Scientist: The target is Excinuclease cho from Bacillus: MIHITLPTNYKTAKPRDVKNRKEYDKPGVYVFFNSDDTALYVGKSVSFKRRFCVHAANSPFFREASYVRLYEMDTDYERDIYETEMIRQFDPLFNKAKQFHRQVEIEQELAEIKDNAQQLIEEINELRDELNALYDEADAAVVTGDRTDVDGGSGSLEKLGEVLYIDRRISELRAELARLYRKKQILIAKRN

The starting design is an 86-residue minibinder: GEEEYQDQLLILLFASLADQIEDLLEIAKLTNDEEFRDFLREEFKELIKRLNTKLGNMSGSDISEIKQIWKFFGSLEKKFEKLILS

Predicted complex (target, then binder):
């Protein structure tokens, strides 16, 4: 994880002052905080003043906020980098639109894994039923002691070949299932 | 004769069961996901059930081979319990 040191030169202001005074017609990144110093929203703009007018009309966090930090930044590149890093570090309550889209994608992938895993388990169970039938047939021949029904021994070798083939197929499906659950663990770890 | 052939077939079937349990031990290392561990526990139960059925159907055969089979599968069961059931 790359650690970026946040800028230390910022102004603290009341949101109403920012939307009302032309001195805030400046570009940068901003962070809304409530009275408990909880981060509510991180955003970027070419003009704090103009952007805050939009927030005042449309954003629920505007009235909840007690103060805002304004980090003046002249370039789009700086604003993009620091907005991303401040979202990551402050984990603001109202920036979840981007986090929500990312979480929806992760949830969709997890649902696909669940469906694929169930299909693999069903296939394994079908093969196991077939395998158990072969074992039961072999056990019945041993228990009865009737060896005259053995077709010169070649029939038993064919059944052994069938057992080994099904065992190999099941092992392949189990390995595939293991890889799906490994992917699931990785996705769950990303689901912040 | 035919008794030797049947004994060899039975030994090969036990080897197949052993290979299946060894495979569960190897794939258990790929992930510790709890749903996958639940799946492995059920797979192990089925394999042990088959082992017990085959051993229960044996009568008076080569006792030393049967004891070696019991000892070997016992060691595999302990490995599985340590890895999955802990």

Where do they meet?

Colleague: Two binder helices and their connecting loop lie against a mostly helical site. Residues numbered above 100 here are the target's, and the rest are the binder's. Helix 1 runs past L160, D167 and R174, the loop reaches Q185, and helix 2 covers Y181, L177, R128 and Y135. All the structures and binding outcomes we discuss are predicted by a model, not measured.

Scientist: In helix 1, L17 has no steady contact and L30 rests on A178. Would L17M+L30F improve the starting design?

Colleague: No, it's a predicted setback. M17 reaches Y135, but F30 loses A178, and hydrogen bonds from Q20 to S171 and T31 to Q185 disappear. The ring may fit poorly, though either swap could be responsible.

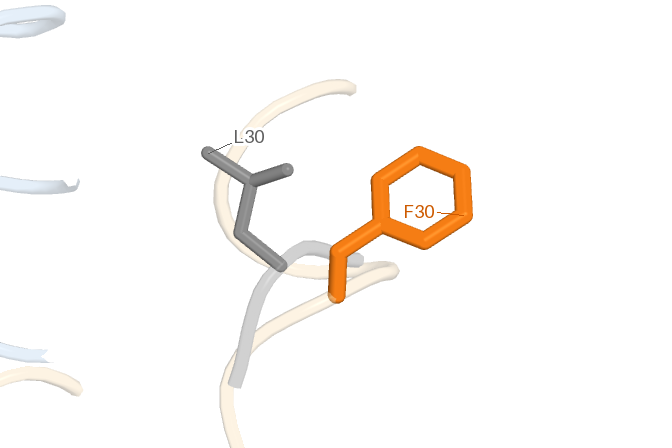
L30F is shown with the old binder laid onto the new pose, old side chain gray and new orange, with no target residue (blue in close-ups) near enough to draw. In every panel, a dashed line is a polar contact in that particular model; the discussion ignores those that don't recur across predictions.

Scientist: L12 lies against L160, and N57 grazes D139. Does L12Y+N57D weaken or strengthen the grip?

Colleague: It weakens the modelled grip. Y12 adds L164, but D57 puts a negative charge beside D139, and L9 loses L160. Repulsion is a plausible cause, although the bulkier tyrosine may contribute.

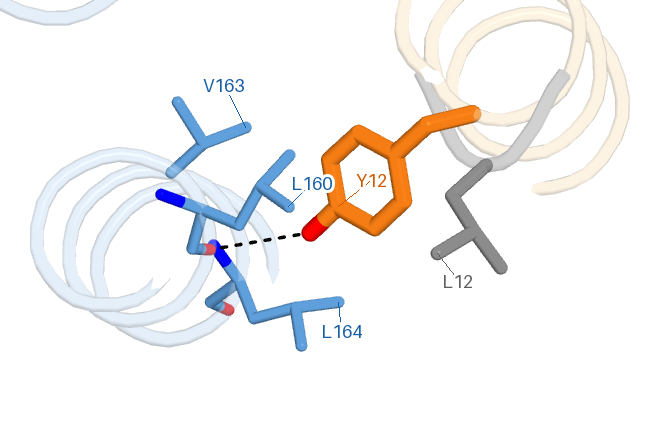
L12Y is shown with target residues L160, V163 and L164.

Scientist: K49 in helix 2 has no steady partner. Is K49R tolerated without loss of affinity?

Colleague: Yes, and predicted affinity even improves, so this becomes the working design. R49 has no steady partner either. Elsewhere, T31 gains Y181, and Q20 trades hydrogen bonds with S171 and the D167 backbone for one with the D167 side chain. No direct contact explains the gain.

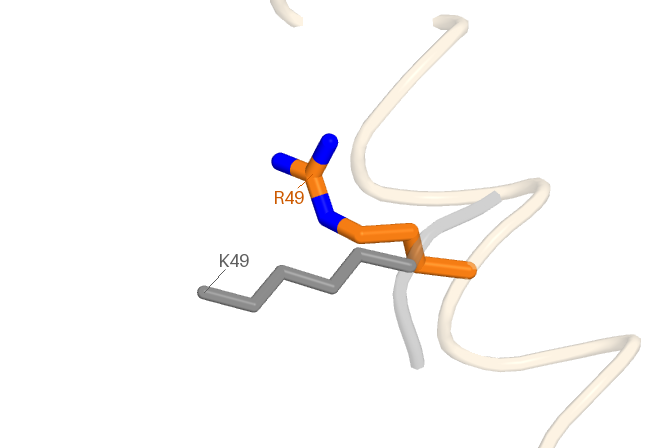
K49R is shown with no target residue close enough to draw.

Scientist: M58, further along helix 2, makes no lasting contact. Give me a call on M58Y: keep, cut, or indifferent?

Colleague: Indifferent; computed binding is flat. The tyrosine doesn't engage the target either, so M58 stays.

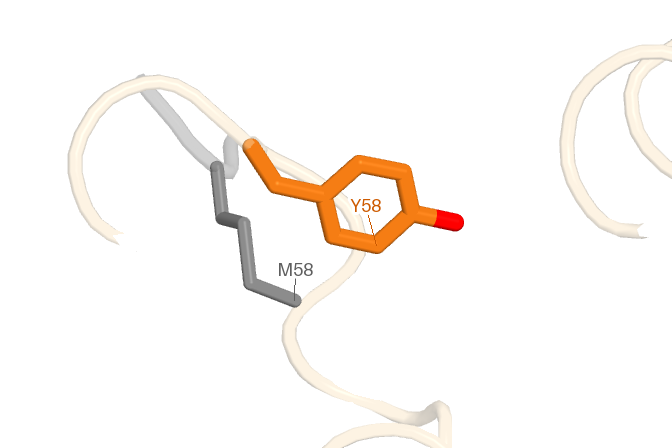
M58Y is shown with no target residue in drawing range.

Scientist: L24 leans on R174, while L30 now just brushes A178, R179 and R182. How does L24F+L30I stack up against the working design?

Colleague: Far behind it on predicted binding. The mutant can't be placed reliably, so its contacts are unknown. A ring might crowd R174, or isoleucine's branching near the backbone might strain the helix end.

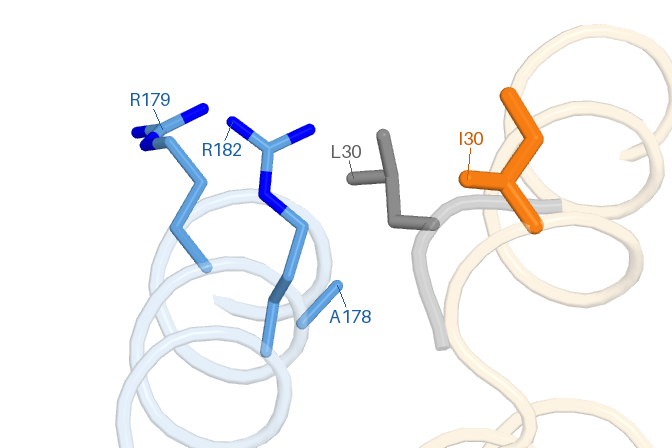
L30I is laid onto the earlier pose beside target residues A178, R179 and R182.

Scientist: Q6 skims R147 and S156, and E43 forms salt bridges with R128 and R174. Would Q6R+E43R be an improvement?

Colleague: No, a large predicted setback, with no dependable binding arrangement. Putting a positive charge between two target arginines probably turns attraction into repulsion, though Q6R could share the blame.

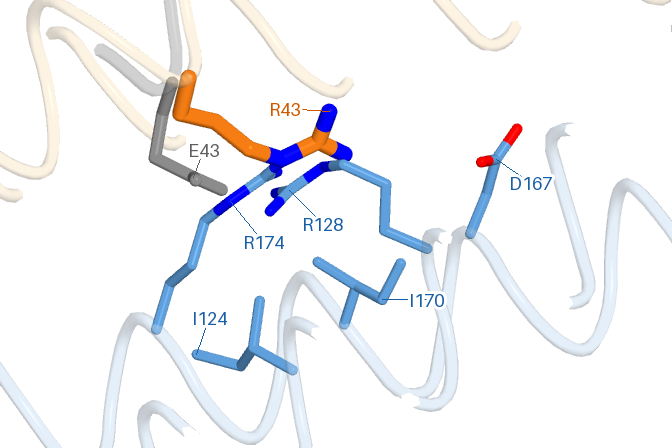
E43R is laid onto the earlier pose among target residues including R128 and R174.

Scientist: In the loop, T31 touches Y181 and R182 and hydrogen-bonds to Q185. Does T31S weaken or strengthen the grip?

Colleague: Neither, the modelled grip is essentially unchanged, and T31 stays. Serine keeps Y181 and Q185 and bonds to the Y181 backbone. Retaining the hydroxyl may make up for losing R182 and some nearby packing.

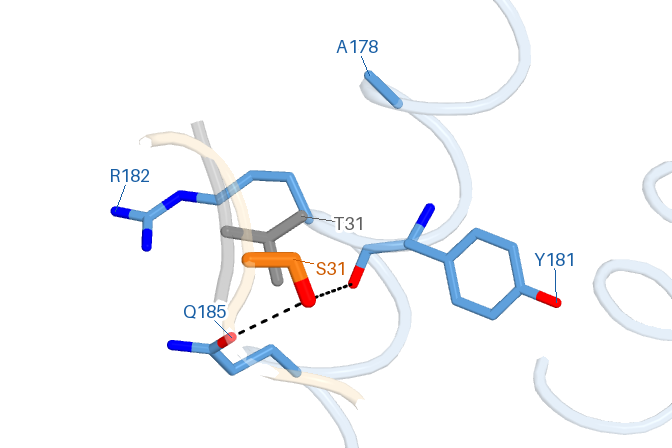
T31S is shown with target residues Y181, R182 and Q185.

Scientist: I27 sits against R174, A175 and A178, and F36 against L177, A178 and Y181. Is I27V+F36L tolerated?

Colleague: No, much of the predicted affinity is lost, and no convincing placement emerges. Both swaps shrink side chains around A178, probably leaving that patch underfilled. Their effects can't be separated.

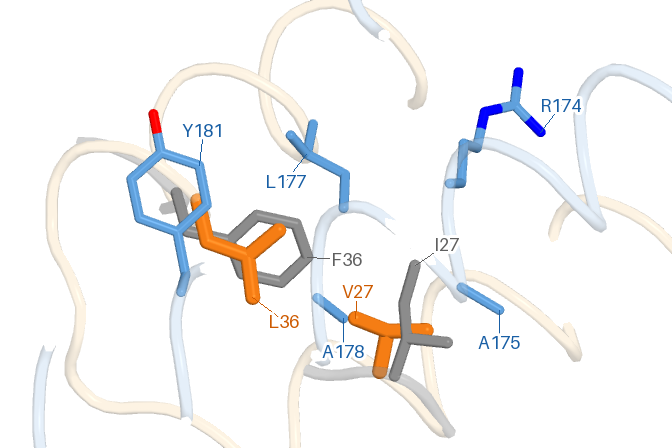
I27V+F36L is laid onto the earlier pose with target residues R174, A175, L177, A178 and Y181.

Scientist: L30 has only those glancing contacts around A178. What's the call on L30F alone?

Colleague: Cut; computed binding worsens. F30 merely grazes Q185, while I27 loses R174 and A175, and T31 loses Y181. The ring seems to unseat its neighbours, so even a marginal position can have a size limit.

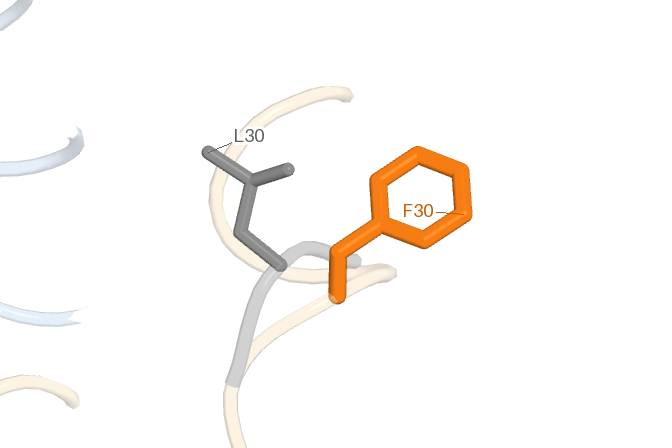
L30F is shown with the old binder laid onto the new pose and no target residue near enough to draw.

Scientist: Y5 touches G153 and L157 and hydrogen-bonds to the G153 backbone. R50 lies on Y135, bonds to it and pairs with D167. How does Y5F+R50N stack up?

Colleague: Far behind the working design in the prediction. The binder shifts, with F5 on S156 and N50 bonding to N132. K54 gains a salt bridge to D136, but L13 and I27 lose packing. The missing hydroxyl, the missing charge or both may have anchored the earlier position.

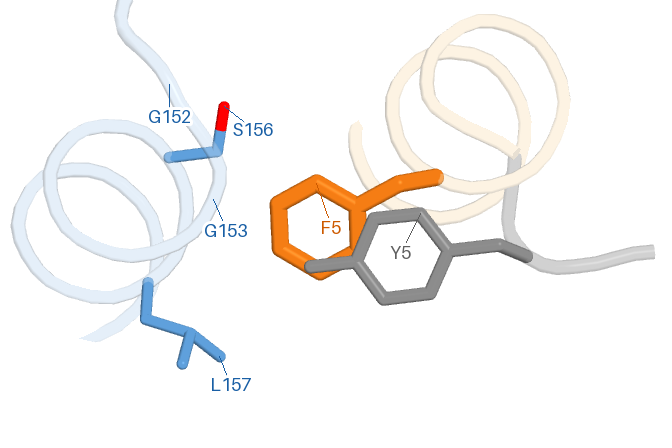
Y5F is shown with target residues G152, G153, S156 and L157.

Scientist: E2 sits near D149, another negative charge. Would E2Y improve on the working design?

Colleague: No, it's predicted to be a lateral change, so E2 stays. Y2 rests on R147 and removes the like-charge pairing, but this helix tip apparently contributes little.

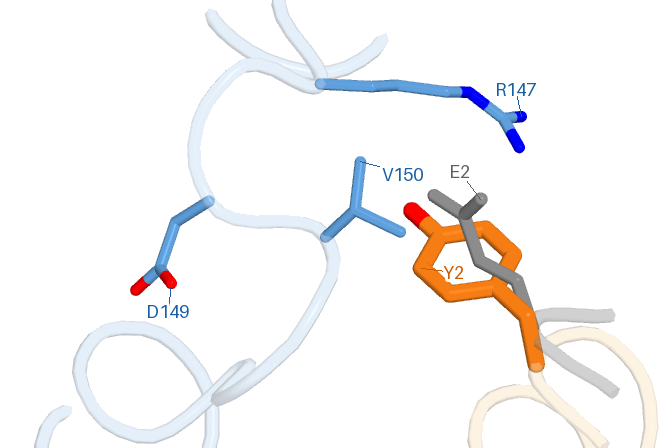
E2Y is shown with target residues R147, D149 and V150.

Scientist: D23 hydrogen-bonds to S171, while K54 touches Y135 and forms a salt bridge with D139. What does D23E+K54L do to the grip?

Colleague: It strengthens the predicted grip, and both swaps join K49R in the working design. E23 keeps the S171 bond, L54 has no steady contact, and E35 gains a hydrogen bond to Y181. Glutamate reaches further and favors helices more than aspartate, which might help, but neither swap can be credited alone.

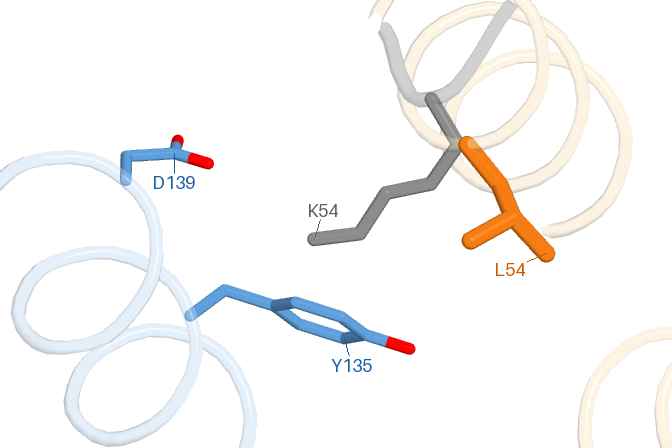
K54L is shown with target residues Y135 and D139.

Scientist: Q6 now brushes T148, and I27 still covers R174, A175 and A178. Is Q6A+I27L tolerated?

Colleague: No, predicted affinity is lost. A6 has no steady partner, L27 exchanges A175 for L177, and the binder moves. E23 gains a salt bridge to R174, but T31 and N32 lose their bonds to Q185. Leucine's different branching may displace the loop, though Q6A isn't ruled out.

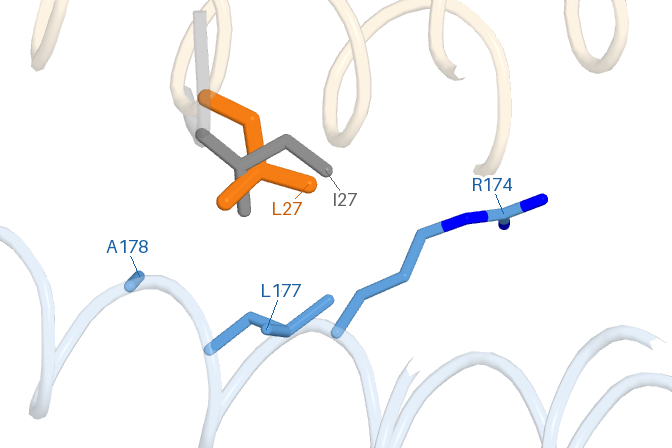
I27L is shown with target residues R174, L177 and A178, the old binder laid onto the new pose.

Scientist: L24 rests against R174. Keep, cut, or indifferent on L24K?

Colleague: Cut; computed binding worsens sharply, leaving no trustworthy placement. Leucine can lie along arginine's hydrocarbon stem, whereas lysine probably brings a repelling charge.

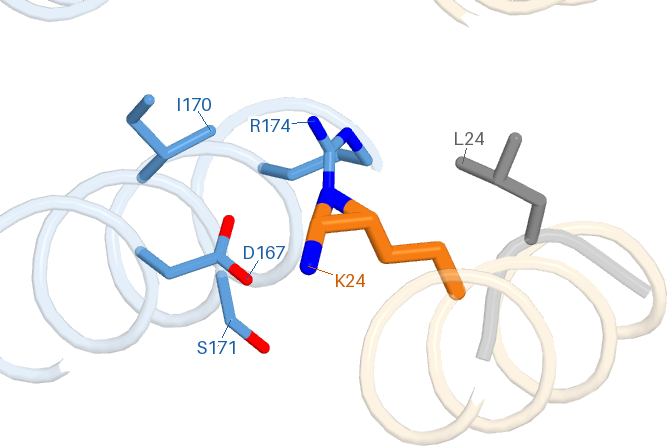
L24K is shown with target residues D167, I170, S171 and R174.

Scientist: L9 touches L160, and E46 touches R128. How does L9W+E46D compare with the working design?

Colleague: Roughly level on modelled binding, so neither swap is kept. W9 holds L160 and adds S156, and D46 adds a salt bridge to R128. Extra contacts evidently needn't bring a net gain.

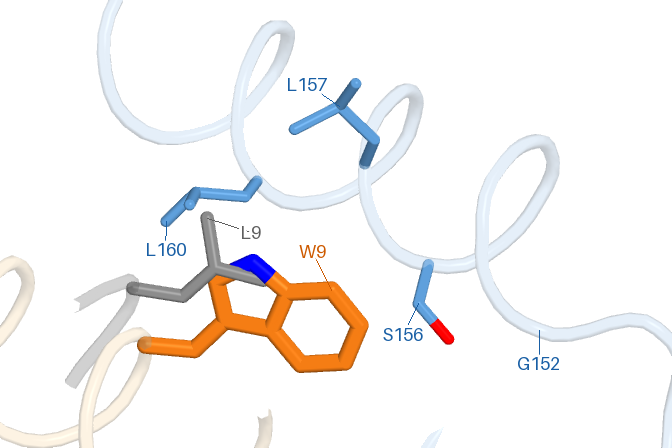
L9W is shown with target residues G152, S156, L157 and L160.

Scientist: M58 still lacks a steady partner. Would M58Y improve the current working design?

Colleague: No, it's again a lateral change in the prediction and isn't carried forward. Y58 makes no lasting contact, which suggests the position lies outside the interface.

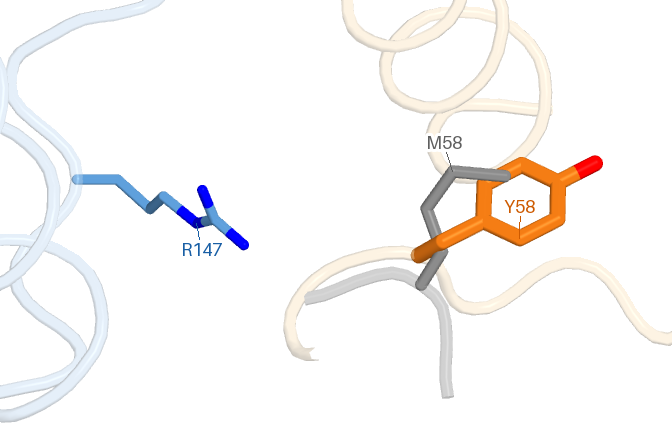
M58Y is shown with target residue R147.

Scientist: S16 in helix 1 hydrogen-bonds to D167. Does S16A weaken or strengthen the grip?

Colleague: Neither, the expected grip is about the same, and S16 stays. A16 only skims L164 and D167. Q20 switches its bonding to the D167 backbone and S171, perhaps compensating, while N32 and E35 each lose a bond.

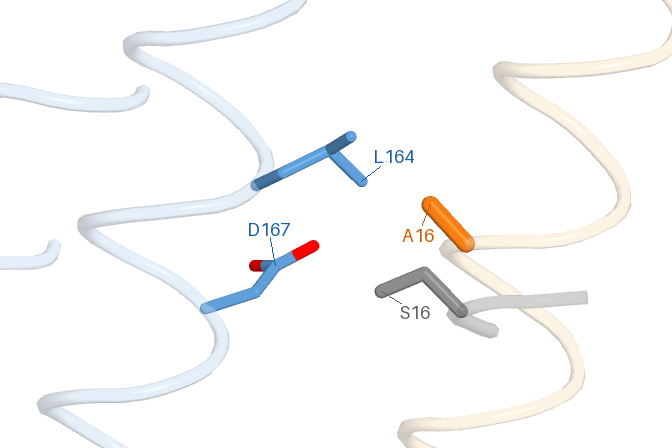
S16A is shown with target residues L164 and D167.

Scientist: E2 now has no steady contact, while R49 hydrogen-bonds to N132. Is E2M+R49K tolerated?

Colleague: Yes, with predicted affinity unchanged, though it isn't adopted. Neither new residue holds the target. Since K49R helps in the starting design, its value may depend on context, or M2 may offset its loss. The contacts don't settle it.

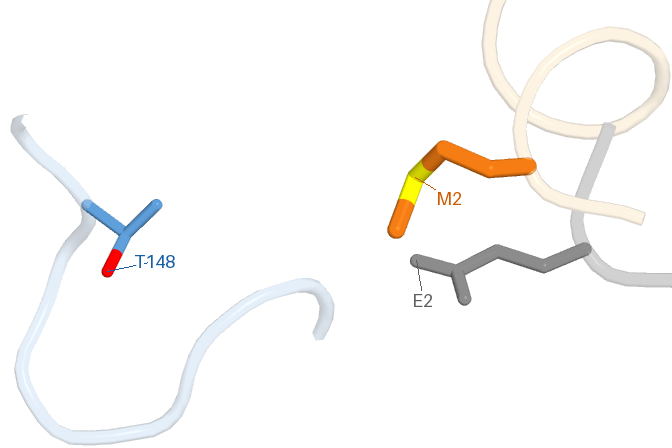
E2M is shown with target residue T148.

Scientist: Which design is best overall?

Colleague: D23E+K49R+K54L, predicted to bind far better than the start, with a confidently modelled interface: GEEEYQDQLLILLFASLADQIEELLEIAKLTNDEEFRDFLREEFKELIRRLNTLLGNMSGSDISEIKQIWKFFGSLEKKFEKLILS

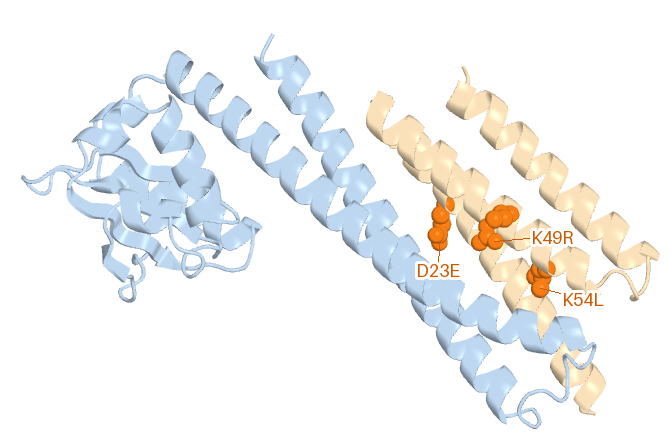
The final complex is shown with the target pale blue, the binder pale orange and side chains that differ from the start as orange spheres.

Scientist: So what does this target want from a binder?

Colleague: The predictions favor a hydrophobic centre, with L24, I27, F36 and F39 fitted against the target helix from R174 to Y181, and F39 also reaching I121 and I124. L9 and L13 cover L160. Around these, they favor complementary charges: E43 between R128 and R174, D33 and E35 by K184, and R50 by D167. Q20 and E23 supply hydrogen bonds, as do N32 and a small hydroxyl side chain at 31. Several of these roles rest on modelled contacts or paired swaps alone.

They disfavor lysine at 24 and phenylalanine at 30. Paired swaps also caution against reshaping 27 and 36, reversing the charge at 43, placing an acid near D139, or giving up Y5 and R50 together. Positions 2, 9, 16, 46 and 58 accept the swaps tried, without a predicted gain.